# Tuning a nanobody against a ribonuclease P protein

The target is the protein component of ribonuclease P, the enzyme that trims the 5′ ends of precursor tRNAs, from an unclassified Parcubacteria group bacterium. The sequence used may be a single domain of it.

Target sequence: MPVKLGRISRQKDFDRIWRQGKTWRNKFFVLRLLMNDLPHVRLAVVVSNKISRKAVVRNRLRRQTKEILRQALSDSAKGCDLVFIGQPSLVGGDFLEIKEAVVDLLKKSDV

The binder is a 113-residue nanobody, numbered sequentially along its chain and not by an antibody scheme.

Starting sequence: DVQLQASGGGSVQAGGSLRLSCVASQNLPSDWLLGWYRQVPGSQRERVALIADKNTLYAGSVEGRFTISRDNAKNSIYLQMNNLKPEDSAVYYCRALGYGDYWGQGTQVTVSS

Folding the sequences together gives this model.
């Protein structure tokens, strides 16, 4: 069952995640994770200009990643802030590879 | 909780064929990532083949020789392995990945030259 995800948008929340968060990585993503006191997961997916200069490509990759996360996260997931940062290989990744990479990071981080 | 049972491994001479089967204890949604992975002692487990909905992906070393498929009525996924090589010898594990991450117990494939 897909879970409703909150959005990380405030700079102070990003700053806290950078200072205190834990990090995992694989071929396609860097994941930064910090537990929050909320009853739900908040999410940011960052695909920078370094990944692609074309906004349509960046937006597609963000949308695909968010959808995979919405499907993969359990209703019982602990309240945490998740920042998924795309790595250069993400542009050339097959959808199934991206899906595998996202879920593997969630497993590694015990989310 | 999903339980996966892998079978169909065995010993075969190079050039031969085997068909691996993996039976799930319950129906798996079509958009879950199902797949086969393999591992030799001392190495990391590597992806062999993946399937979700109608999309498939194969490791380059097996493309053209292996075929992944699923049978929703039997809650099963299969790996047809043709033209086997000694390099294909490994323990093969099936995986179902959706809201949870489930692995089968493995089945040994041994290919002799």

The site spans two helical stretches of the target, around Arg70 to Ala72 and Phe95 to Lys107, with adjoining loop residues Leu73 to Asp75 and Asp94. It mixes acidic side chains (Asp75, Glu97, Glu100, Asp104) with lysines and the hydrophobic Leu96 and Val103. The nanobody meets it with all three CDR loops and framework residues Tyr37 and Arg47.

All structures and binding effects here come from computation, not from experiment. Each trial alters the current lead, the best design so far, and is compared with it.

Trial 1. N55S, in CDR2, is predicted to weaken binding. The binder's Asn55 rests against target Leu96, whereas the serine variant yields no reliable model of the complex. Serine may be too short to cover that leucine. The starting design remains the current lead.

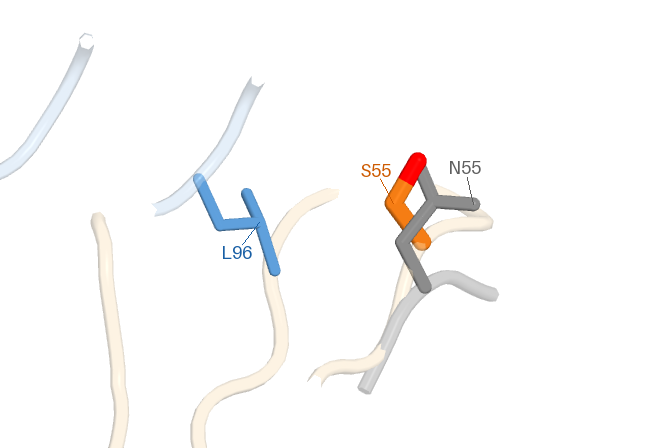
N55S beside target Leu96, with the old side chain in gray, the new one in orange and target residues in blue. Dashes in these pictures mark polar contacts in a single prediction; the description keeps to bonds found in a majority of the models.

Trial 2. D31Y+T56K, in CDR1 and CDR2, gives a better predicted binder. The binder's Tyr31 keeps the backbone hydrogen bond that Asp31 made to target Lys99 and adds contact with target Gln71. Lys56, like the threonine before it, only grazes target Leu96, but neighboring binder Leu57 now reaches that residue. Since the changes arrive together, neither can claim the credit. Both enter the current lead.

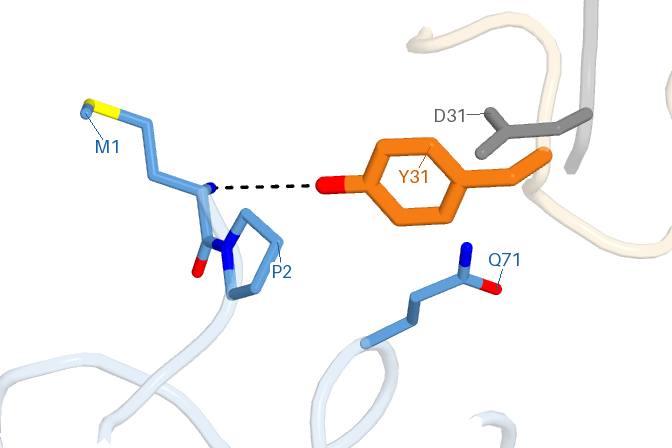
D31Y with target Met1, Pro2 and Gln71.

Trial 3. With L97A, in CDR3, the modelled interface improves. The alanine still touches target Val103, as the leucine did. Elsewhere, binder Leu50 gains contact with target Glu100, while binder Leu33 loses target Leu96. One reading is that the smaller side chain lets the nanobody settle differently against the helix. Ala97 is carried forward.

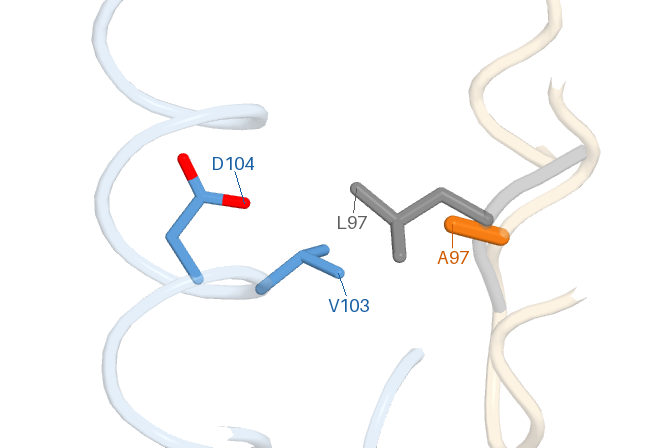
L97A with target Val103 and Asp104.

Trial 4. L50Y, in CDR2, is predicted to weaken binding sharply. The binder's Leu50 sits against target Leu96 and Glu100, and with tyrosine there the complex can no longer be placed with confidence. The space probably suits a compact aliphatic group but not a long, rigid ring. Leu50 stays.

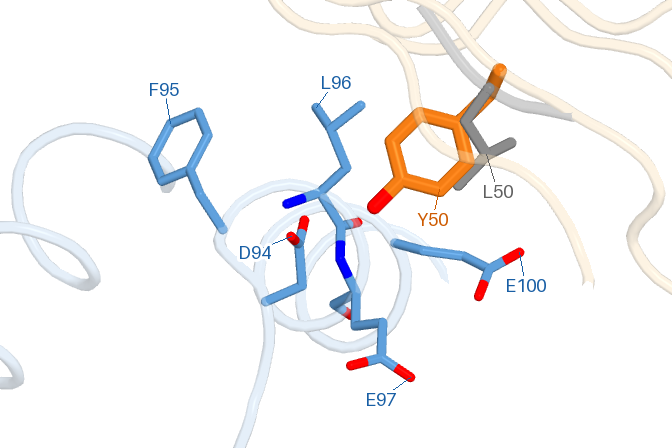
L50Y laid onto the earlier design's pose, with target Asp94, Phe95, Leu96, Glu97 and Glu100.

Trial 5. Y99K, in CDR3, is predicted to strengthen binding. In the current lead, binder Tyr99 leans on target Ser74. The lysine instead forms a salt bridge with target Asp75, so a long, positively charged side chain seems well matched to this loop. The variant becomes the current lead.

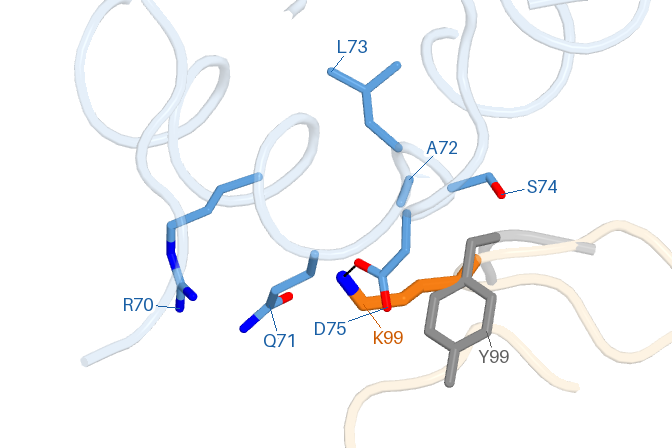
Y99K with the target stretch from Arg70 to Asp75.

Trial 6. L33R, in CDR1, makes a far poorer predicted binder. The binder's Leu33 lies against target Lys99 and Glu100, and the arginine variant finds no dependable binding position. Although Glu100 might look like a partner, the binder's Arg47 already pairs with it. Another large cation, next to target Lys99, is probably hard to accommodate. The change is dropped.

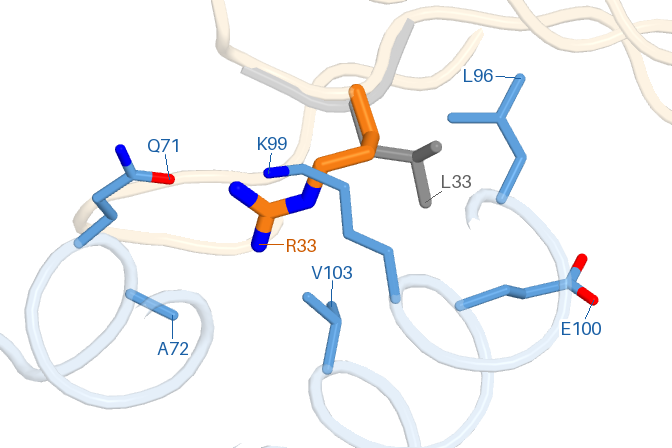
L33R laid onto the earlier design's pose, with target Gln71, Ala72, Leu96, Lys99, Glu100 and Val103.

Trial 7. N55H leaves predicted binding about the same. The histidine keeps the CDR2 contact with target Leu96 and extends it to Phe95. A flat, polar ring appears to be an acceptable substitute for the amide, but the extra contact brings no clear benefit. The current lead keeps Asn55.

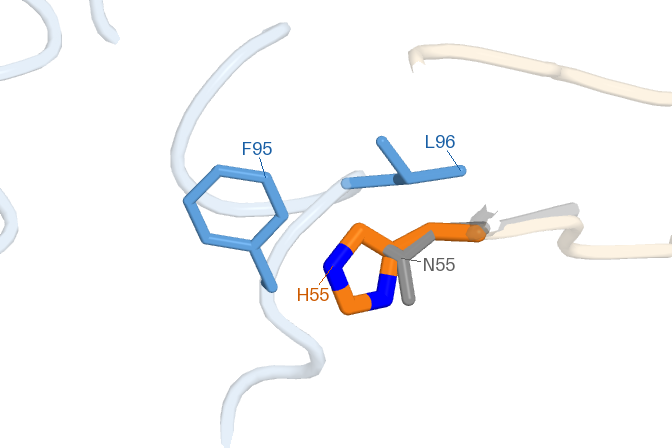
N55H with target Phe95 and Leu96.

Trial 8. After A52Q, in CDR2, the modelled interface deteriorates severely. The binder's Ala52 touches target Lys99 with only a methyl group, and glutamine leaves the docking uncertain. The likely reason is that the two surfaces are too close here for a longer side chain. Ala52 is retained.

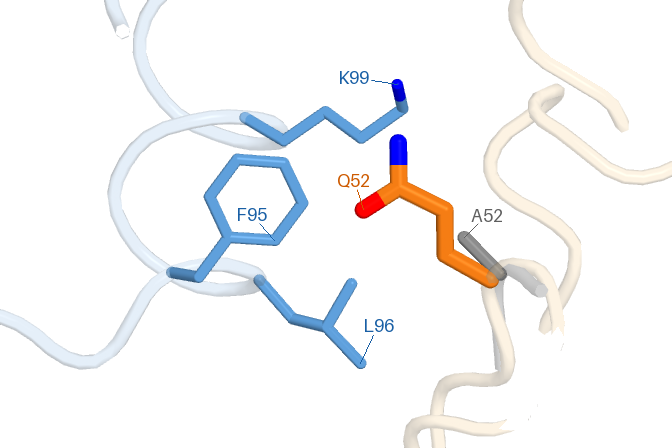
A52Q laid onto the earlier design's pose, with target Phe95, Leu96 and Lys99.

Trial 9. Y31D, which restores the original CDR1 residue, is predicted to weaken binding greatly. The binder's Tyr31 contacts target Gln71 and hydrogen-bonds through its backbone to target Lys99, while the aspartate variant has no trustworthy pose. These contacts do not explain so large a drop, given that the starting design docks with Asp31. The cost of aspartate may depend on the other changes made since. Tyr31 stays.

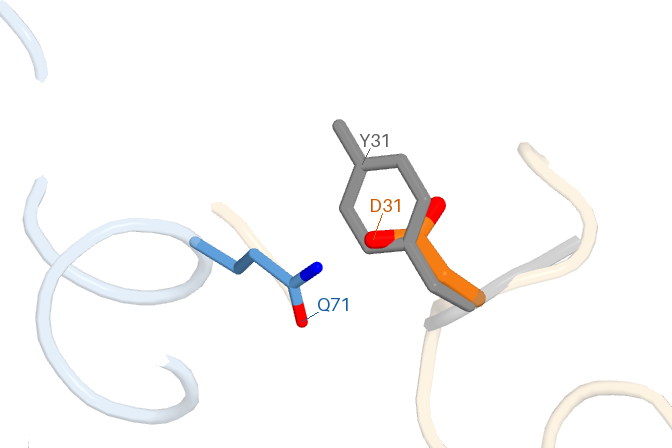
Y31D laid onto the earlier design's pose, with target Gln71.

Trial 10. L33I gives a poorer predicted binder. The isoleucine touches the same target residues, Lys99 and Glu100. New contacts even appear, from binder Lys99 to target Ala72 and Leu73, and from binder Asp101 to target Lys107. The contacts therefore do not account for the loss, though branching nearer the backbone may fit less comfortably. Leucine is kept.

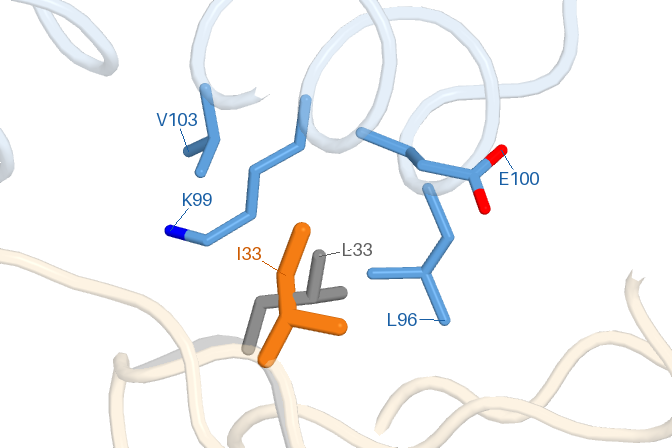
L33I with target Leu96, Lys99, Glu100 and Val103.

Trial 11. K56T+K99N, in CDR2 and CDR3, produces a much poorer predicted binder, with no well-defined pose. In the current lead, binder Lys56 only brushes target Leu96, while binder Lys99 pairs with target Asp75. Losing that charge pair is a plausible cause, but the effects of the two changes cannot be separated. Both lysines stay.

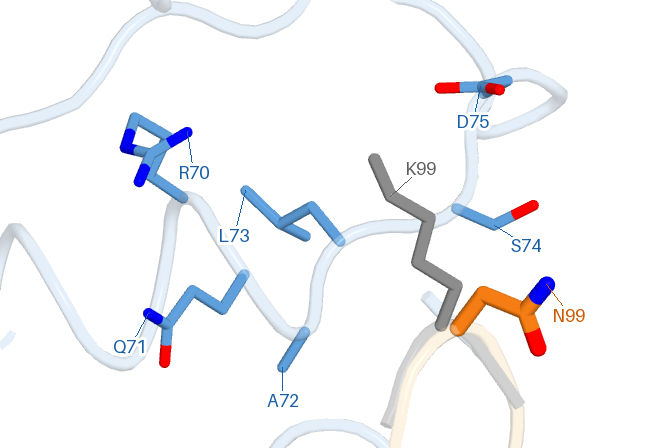
K99N laid onto the earlier design's pose, with target Arg70 through Asp75.

Trial 12. With N55I, the modelled interface deteriorates. The isoleucine still meets target Leu96, and binder Lys99 picks up target Leu73, so no lost contact explains the result. Taken with serine and histidine, it suggests that binder position 55 prefers a flat, polar group of moderate size, even beside a hydrophobic residue. Asn55 remains.

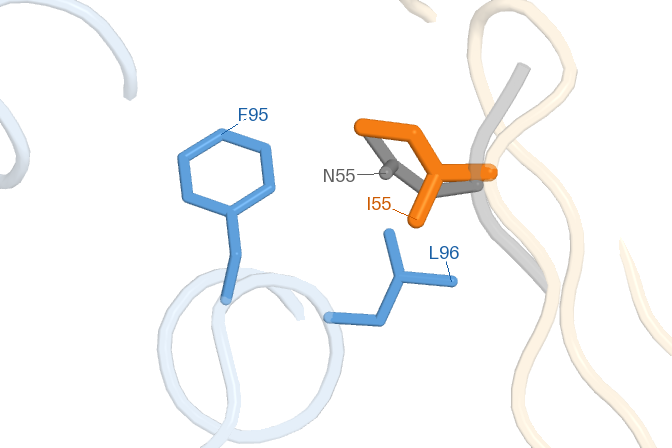
N55I with target Phe95 and Leu96.

Trial 13. G98W, in CDR3, is predicted to weaken binding. The binder's Gly98 hardly reaches target Ala72, whereas tryptophan spreads across target Ile68, Gln71, Ala72, Lys99 and Val103. Binder Asp101 also gains target Lys107, but binder Leu33 loses target Lys99. The ring may win its contacts by displacing a better arrangement, or the loop may need glycine's flexibility. The change is not kept.

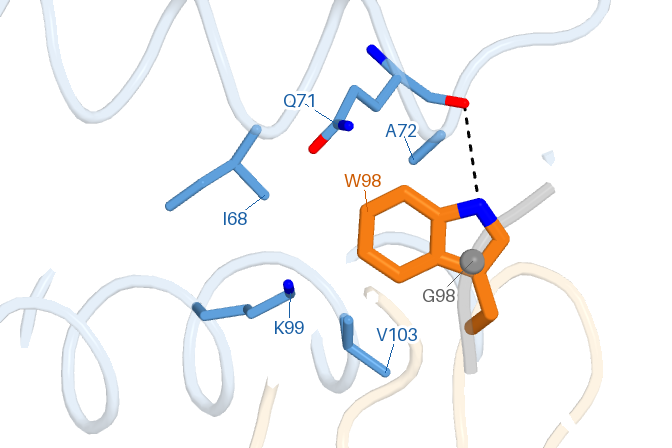
G98W with target Ile68, Gln71, Ala72, Lys99 and Val103.

Trial 14. D101N, in CDR3, is predicted to weaken binding drastically. The binder's Asp101 has only marginal contact with target Val103 and Lys107, yet the asparagine variant cannot be docked convincingly. Such light contact does not explain the effect. The negative charge may matter through attraction to Lys107 or by supporting the loop's shape. Asp101 stays.

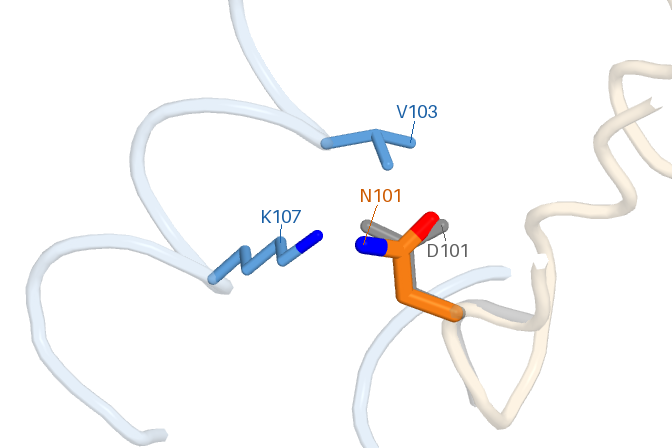
D101N laid onto the earlier design's pose, with target Val103 and Lys107.

Trial 15. K99R makes little difference to predicted binding. The binder's arginine gives up the salt bridge with target Asp75, but hydrogen-bonds to the backbone of target Gln71 and Leu73 and lies against Ser74. This loop apparently offers a long cation more than one way to engage it. The current lead keeps its lysine.

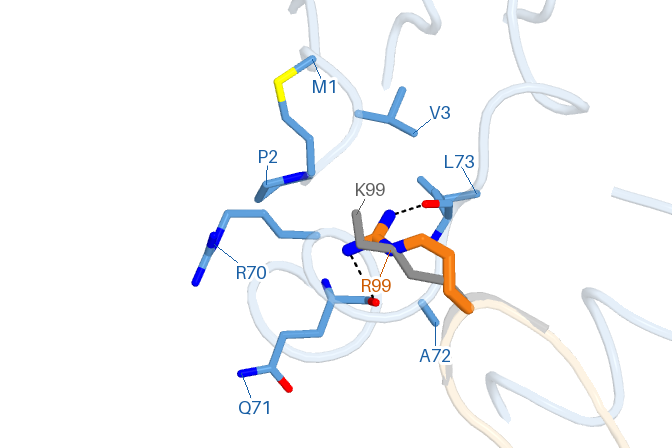
K99R with target Met1, Pro2, Val3, Arg70, Gln71, Ala72 and Leu73.

Trial 16. With Y31G, the modelled interface is about as good as before. Glycine loses the contact with target Gln71 but keeps the backbone hydrogen bond to target Lys99, and binder Asp101 forms a salt bridge with target Lys107. The ring thus looks dispensable, which suggests that the trouble in trial 9 comes from introducing aspartate more than from removing tyrosine. The current lead is unchanged.

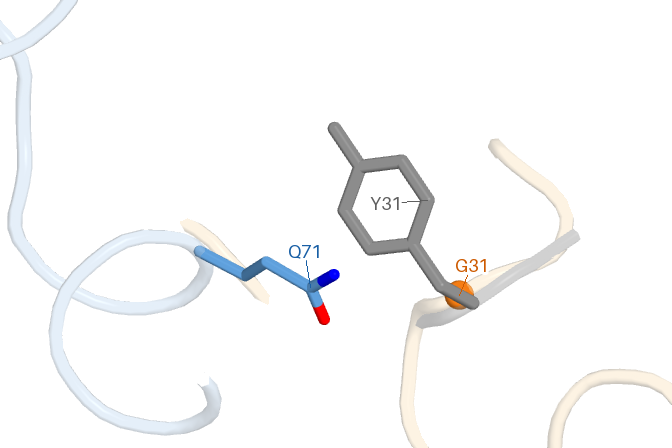
Y31G with target Gln71.

The best design overall is the one from trial 5, carrying D31Y+T56K+L97A+Y99K. It is a far better predicted binder than the starting nanobody, and its interface is modelled with confidence.

Final sequence: DVQLQASGGGSVQAGGSLRLSCVASQNLPSYWLLGWYRQVPGSQRERVALIADKNKLYAGSVEGRFTISRDNAKNSIYLQMNNLKPEDSAVYYCRAAGKGDYWGQGTQVTVSS

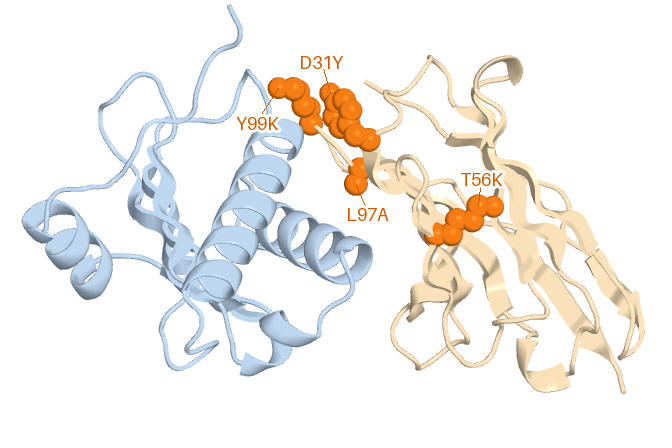
The whole final complex, with the target in pale blue, the binder in pale orange and the side chains that differ from the start as orange spheres.

For this target, the predictions favor a close fit along the helix bearing Leu96, Lys99 and Glu100, supported by charge pairs. Binder Leu33, Leu50, Ala52 and Leu57 cover that surface with aliphatic side chains. Binder Arg47 pairs with target Glu97 and Glu100, Tyr37 hydrogen-bonds to Glu100, and Arg95 pairs with target Asp104, although Tyr37, Arg47, Leu57 and Arg95 are never varied here.

In the binder's CDR3, the models prefer small residues at 97 and 98, lysine or arginine at 99 facing the target's Asp75 loop, and aspartate at 101. Binder position 55 does best with asparagine or histidine. Position 31 contributes a backbone hydrogen bond and accepts tyrosine or glycine, while the role of Lys56 is unresolved.

The predictions argue against bulkier residues at binder positions 33, 50, 52 and 98, isoleucine at 33 or 55, serine at 55, a return to aspartate at 31, and neutralizing Asp101. On this surface, additional contacts alone do not make a better predicted binder.